User: This site on a DUF2384 domain-containing protein mixes greasy side chains with clusters of carboxylates. How can an 84-residue minibinder cover one without stranding the other?

Target: MQVLDIPSEFTAALRRHANLYFWDIAEEVGAWNDADRLKVIRLGYPSAFITMLSAELKLPRHELSPILNLSSSSIERRVKDGKRLDAVASERIDRFLQVALLAKEVFEDSQVATKWLITPNHSLGGERPFSLCDTELGAKQVRRVLHAIEWGNAA

Starting binder: SSPLVRGLNPTQKAILKRWENTAREWYRVIEDAEADADPDQAEFDRQFHRLFIEFLRILQEMFSNAGDNPNAEEVAAAMMEALA

The predicted pose of the binder on its target:
Amino acid sequence: MQVLDIPSEFTAALRRHANLYFWDIAEEVGAWNDADRLKVIRLGYPSAFITMLSAELKLPRHELSPILNLSSSSIERRVKDGKRLDAVASERIDRFLQVALLAKEVFEDSQVATKWLITPNHSLGGERPFSLCDTELGAKQVRRVLHAIEWGNAA
Amino acid sequence: SSPLVRGLNPTQKAILKRWENTAREWYRVIEDAEADADPDQAEFDRQFHRLFIEFLRILQEMFSNAGDNPNAEEVAAAMMEALA
Repeated sequence: MQVLDIPSEFTAALRRHANLYFWDIAEEVGAWNDADRLKVIRLGYPSAFITMLSAELKLPRHELSPILNLSSSSIERRVKDGKRLDAVASERIDRFLQVALLAKEVFEDSQVATKWLITPNHSLGGERPFSLCDTELGAKQVRRVLHAIEWGNAA
Repeated sequence: SSPLVRGLNPTQKAILKRWENTAREWYRVIEDAEADADPDQAEFDRQFHRLFIEFLRILQEMFSNAGDNPNAEEVAAAMMEALA
């Protein structure tokens, strides 16, 4: 559709610099009202969000398989083809984005937040906080630990 | 012009116009960078950031203003595909 053309260089720039933009994109999406976020989740986030997440976390895309509920081959195909994610993967990414934003708020440093999210945590039974965000119950545990950190810092 | 565009109301058409203007601005950023013998990578990254965020804002506005119009929803889906 010519009316919606974006130069191919735009997509290439996104892929080359995906880790530089993750937090800005997370903050923009996080500022959307709930109704608009719900519509986008149901439609499906761009598969470019997989590339951004992988680049920021410094994890190969196949390690994102559990949180996305997609096989490694499906992840690679969607990224290669520029396809939207399904609603399940989109909701899981959205949930992780919200947890990541809370971590950034608590640590006041995006790189500290990123490191914390991928580091096995004794308070979470040795799980990585990122890995627990594949369910809402797991994400609730991560939020609880983040709030405890925030409260302890105030002491 | 597609039947989808003709099916948009004036508000939705204005949002689509902003998308088109933002895309033209991105074309200019690319052209300027390609013509520069010593490109400023930090400036390119800043322009890319600004324009990508603007595309996301326009996408959100189309969803917010789509109502029950299936043409507007299809345009929003096409905007999402273009960002993929």

Reply: Burying hydrocarbon is generally favorable, but a charge stripped of water needs a partner. All structures and binding effects here are computed, not measured. Each variant changes the binder and is compared with the incumbent, the best design so far.

User: Is binding better after changing Asp45 to Asn, or not?

Reply: It is predicted to be worse. Asp45, on binder helix 3, only grazes target His17, Leu20 and Tyr21. Asn keeps the shape without the charge, and the variant has no reliable placement. Such faint contacts don't explain the loss. Asp stays.

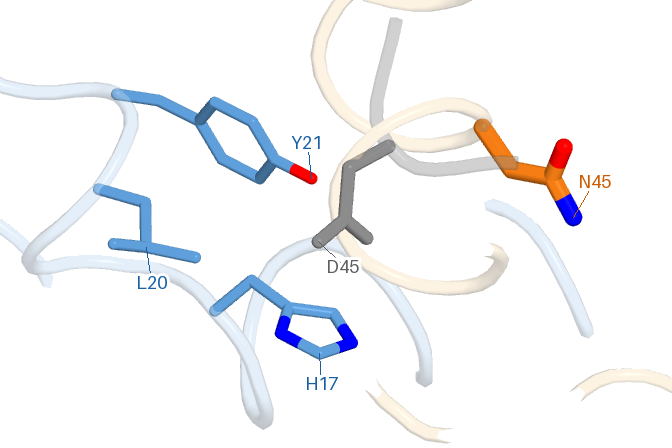
Asp45 to Asn, overlaid on the earlier pose near target His17, Leu20 and Tyr21, with the old side chain gray, the new orange and target residues blue. Throughout, dashed lines are the polar contacts of just the one model drawn; some don't hold up in repeat predictions, and the text doesn't count them.

User: Classify Leu56 to Glu with Met80 to Phe: affinity-enhancing, affinity-reducing or neutral?

Reply: Affinity-reducing, by prediction, so neither is kept. Leu56 rests on target Ile25, and Met80 on target Val40, Leu43, Pro46 and Arg84. The new arrangement is uncertain. A carboxylate against hydrocarbon, or a rigid ring replacing flexible Met, could be responsible.

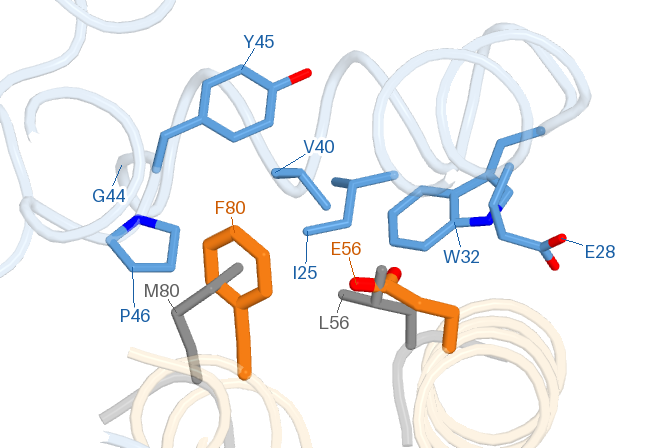
Leu56 to Glu and Met80 to Phe, with target Ile25, Glu28, Trp32, Val40 and Pro46.

User: Is it true that Leu56 to Gly leaves binding unaffected?

Reply: No, predicted binding drops, and Leu stays. Gly removes the side chain that meets target Ile25, and no dependable complex emerges. Lost nonpolar contact and a floppier helix are both plausible causes.

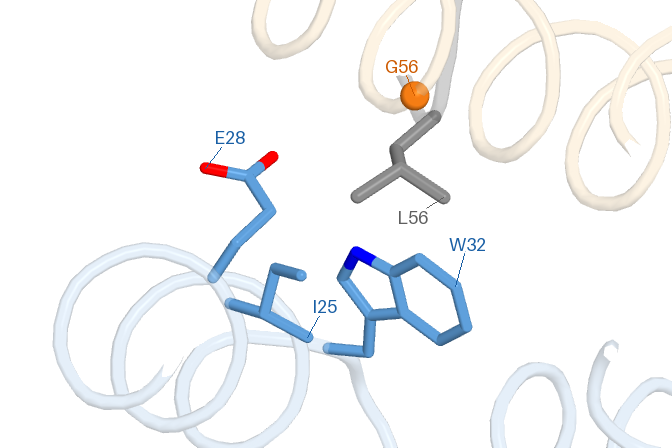
Leu56 to Gly, with target Ile25, Glu28 and Trp32.

User: How do Tyr27 to Phe, Leu56 to Ile, Arg57 to Lys and Leu83 to Gly together alter the interaction?

Reply: The modelled interaction is diminished, so the start remains the incumbent. The original residues meet target Pro7, Ile25, Glu28 and Phe10, respectively, Arg57 through a salt bridge. Their replacements cannot be placed with confidence. Deleting Leu83's side chain is chemically the harshest change, but its effect is not isolated.

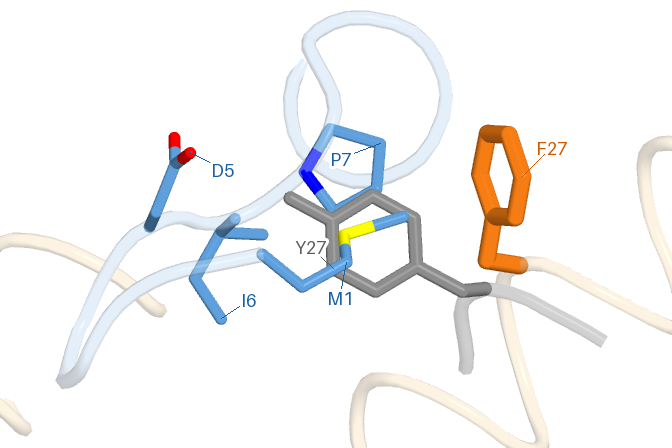
Tyr27 to Phe, with target Met1, Asp5, Ile6 and Pro7.

User: Is the Ile53 to Arg variant worse at binding than the incumbent?

Reply: No, it is predicted to be far better, and becomes the incumbent. Ile53, on helix 3, lays hydrocarbon against target Asp24, Ile25 and Glu28. Arg forms salt bridges with target Asp24, Glu27 and Glu28, probably supplying the countercharge this acidic patch needs. The binder also shifts: its Glu20 reaches the backbone of target Asp5, while its Trp26 and Ile30 leave target Pro7.

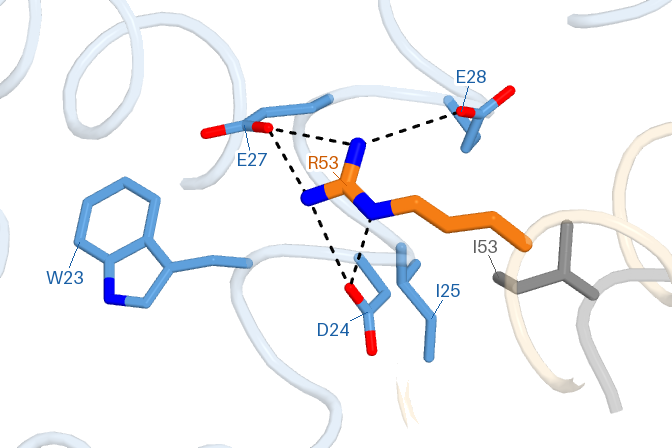
Ile53 to Arg, with target Asp24, Ile25, Glu27 and Glu28.

User: Is binding better after Leu4 to Ser, Tyr27 to Phe, His49 to Arg and Gln60 to Arg?

Reply: No, it is computed to be far worse, and all are dropped. Ser4 loses Leu's contact with target Val3. Tyr27 spans target Pro7, Glu9, Phe10 and Ala13, whereas Phe meets Met1 and Pro7 as the binder shifts. Arg49 and Arg60 replace hydrogen bonds with salt bridges to target Asp24 and Asp36, respectively, but His49's bond to the backbone of target Leu20 disappears. New charge pairs apparently cannot offset the altered fit.

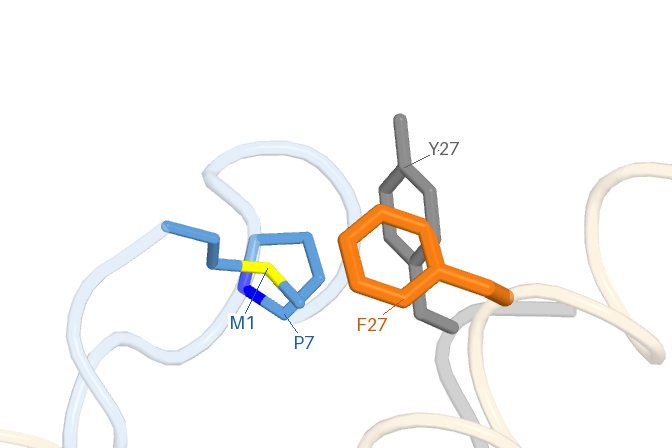
Tyr27 to Phe near target Met1 and Pro7, with the old binder overlaid on the new pose.

User: How would you classify Tyr27 to His?

Reply: Strongly affinity-reducing in the prediction, so Tyr stays. His only brushes target Pro7 and Glu9, giving up Phe10 and Ala13. Further along helix 2, binder Glu31 and Glu34 lose their links to target Arg16 and His17. The smaller, more polar ring probably covers this largely nonpolar patch poorly.

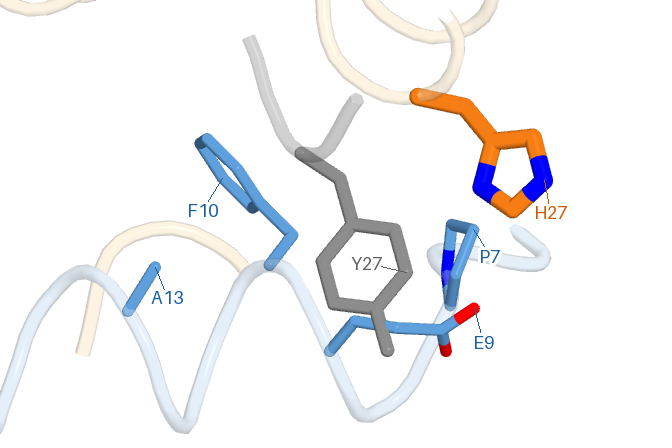
Tyr27 to His, with target Pro7, Glu9, Phe10 and Ala13.

User: Would Phe63 to Ile with Ala84 to Val leave binding unaffected?

Reply: No, binding is expected to rise, and both are carried forward. At position 63, Ile keeps target Lys39 and Val40, exchanging Trp32 and Leu43 for Asp36. At the binder's tail, Val84 keeps a backbone hydrogen bond to target Arg15 and trades Pro46 for Tyr21, Ala48 and Phe49. Its extra methyl groups may fill that hydrophobic corner better, though either change could supply the gain.

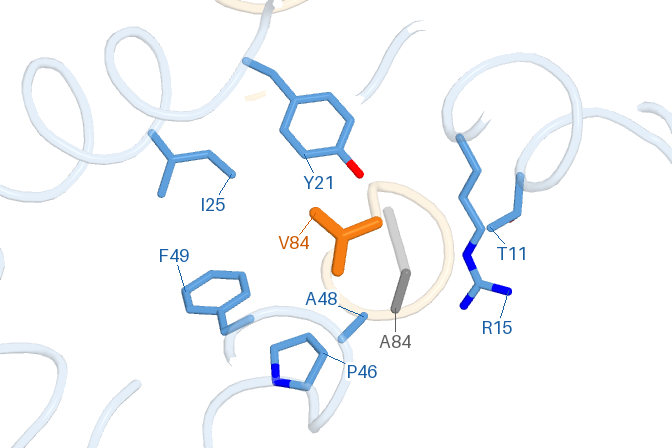
Ala84 to Val, with target Arg15, Tyr21, Pro46, Ala48 and Phe49.

User: State how Gly67 to Glu alters the interaction.

Reply: The predicted interaction is diminished, so Gly stays. This loop residue hydrogen-bonds through its backbone to target Lys39, while Glu makes no lasting contact. Binder Glu20 also loses target Asp5. Gly may permit a turn that Glu adopts less easily.

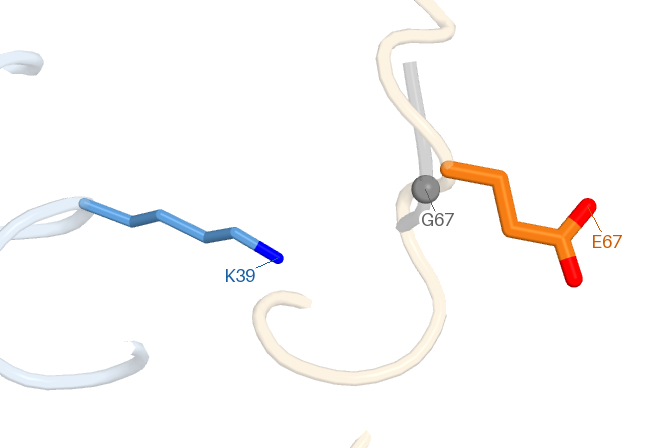
Gly67 to Glu, with target Lys39.

User: Is a variant with Trp26 to Leu, Tyr27 to Phe, Phe55 to Leu and Gln60 to Arg worse than the incumbent?

Reply: No, its computed binding is better, and it takes over. Leu26 settles against target Phe10 and Leu14, which Trp only skims. Phe27 keeps Tyr's partners, suggesting the hydroxyl is dispensable, while Leu55 largely withdraws from target Phe10. Arg60 stays against target Trp32, giving up Gln's hydrogen bonds for a salt bridge to Asp36. Closer packing and charge pairing may both help, but credit belongs to the set: Phe27 and Arg60 also appear in a losing combination.

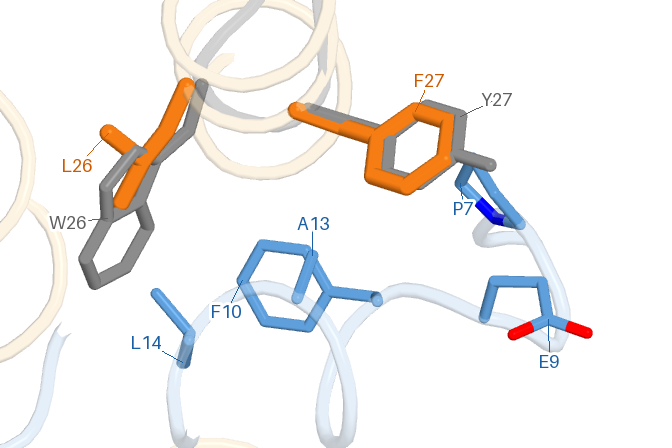
Trp26 to Leu and Tyr27 to Phe, with target Pro7, Glu9, Phe10, Ala13 and Leu14.

User: Is binding better after Arg57 to His, or not?

Reply: Not better; it is predicted to be about the same, and Arg stays. His gives up the salt bridge to target Glu28 and finds no replacement. That bridge may be redundant because binder Arg53 also pairs with this carboxylate.

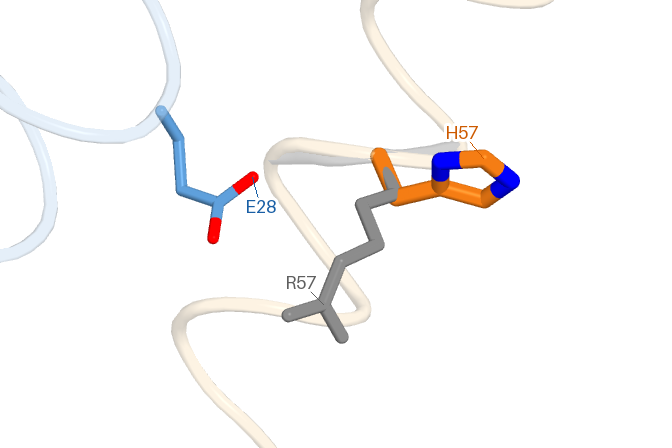
Arg57 to His, with target Glu28.

User: Classify the combination of Ala23 to Leu, Phe27 to Lys, Ile30 to Tyr and Arg60 to Gln.

Reply: Affinity-reducing, as modelled, so the incumbent holds. Position 23 loses target Phe10, Lys27 abandons the patch that the ring covers, and Tyr30 keeps target Ala13 but loses Leu14. Gln60 meets target Asp36 with a hydrogen bond instead of a salt bridge. Erosion of helix 2's nonpolar face is a likely cause, though no change is isolated.

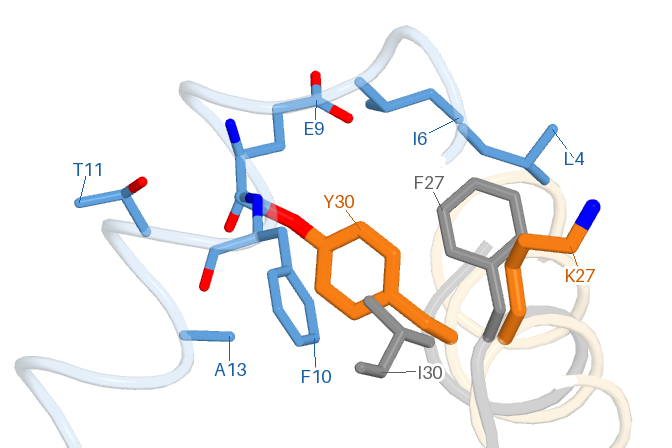
Phe27 to Lys and Ile30 to Tyr near target Glu9, Phe10 and Ala13, with the old binder overlaid on the new pose.

User: Is binding unaffected by His49 to Asn, Arg57 to Asn, Ile63 to Ala and Ser64 to Trp?

Reply: No, predicted binding falls steeply, and none is kept. Asn49 scarcely reaches target Leu20, losing His's hydrogen bonds there and to Asp24. Position 57 releases target Glu28, position 63 target Asp36 and Lys39, and position 64 its hydrogen bond to Asp36. Binder Arg60 picks up target Glu28, but Arg53 loses its bridges to target Glu27 and Glu28. The damage seems spread along helix 3.

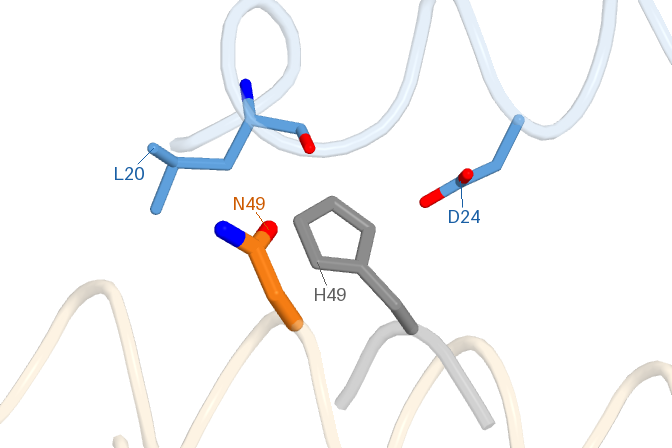
His49 to Asn, with target Leu20 and Asp24.

User: What does Glu20 to Ala do to the interaction?

Reply: It leaves the computed interaction essentially unaltered, so Glu stays. On helix 2, Glu20 hydrogen-bonds to the backbone of target Asp5 but sits near its negative charge. Ala only grazes target Leu4, Asp5 and Ile6. Losing an attraction and a repulsion together may roughly cancel.

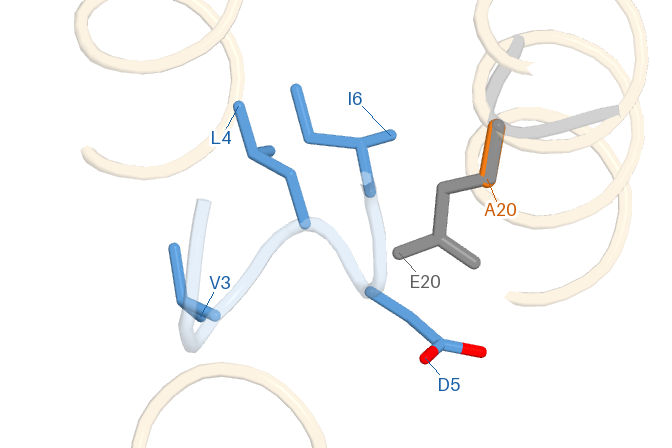
Glu20 to Ala, with target Val3, Leu4, Asp5 and Ile6.

User: Is Glu20 to Thr worse than the incumbent?

Reply: No, their predicted binding is comparable, and Glu remains. Thr touches target Asp5 without the hydrogen bond or the repulsion, and binder Arg24 also leans against that Asp. Position 20 appears tolerant.

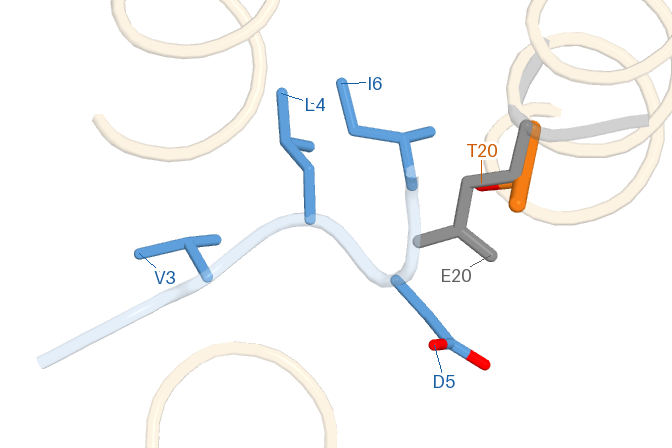
Glu20 to Thr, with target Val3, Leu4, Asp5 and Ile6.

User: Is binding better after His49 to Met with Arg57 to Tyr?

Reply: No, it is predicted to be worse, so both are dropped. Met49 still touches target Leu20 and Asp24 but lacks His's hydrogen bonds. Tyr57 lets go of target Glu28, as does binder Arg53. Since His is tolerated at 57, suspicion falls on position 49, although bulkier Tyr could do its own harm.

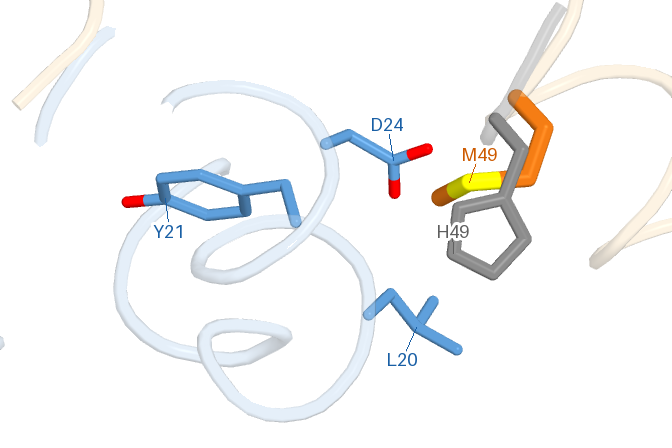
His49 to Met, with target Leu20, Tyr21 and Asp24.

User: Which design is best overall?

Reply: The incumbent, predicted to bind far better than the start. It carries Trp26 to Leu, Tyr27 to Phe, Ile53 to Arg, Phe55 to Leu, Gln60 to Arg, Phe63 to Ile and Ala84 to Val.

Its sequence: SSPLVRGLNPTQKAILKRWENTARELFRVIEDAEADADPDQAEFDRQFHRLFRELLRILREMISNAGDNPNAEEVAAAMMEALV

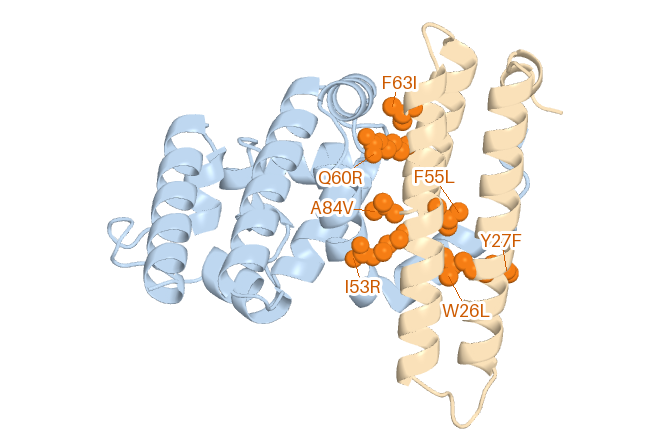
The whole final complex, with the target pale blue, the binder pale orange and side chains that differ from the start as orange spheres.

User: What does this target want from a binder?

Reply: The predictions most clearly favor Arg at binder position 53, facing target Asp24, Glu27 and Glu28, and Tyr or Phe at 27, covering target Pro7, Phe10 and Ala13. They also favor keeping Leu56 against target Ile25, Gly67 in the loop, and Asp45, whose role is unexplained.

Combined changes give less direct support to aliphatic side chains at binder positions 26, 30, 63 and 84, hydrogen-bonding His at 49, and Arg at 60 beside target Asp36. Positions 20 and 57 tolerate the single changes tried, so some polar contacts appear expendable.

The predictions disfavor His at 27, Gly at 56, Glu at 67, and combinations that put charges on the nonpolar face or strip helix 3 of its hydrogen bonds to the target.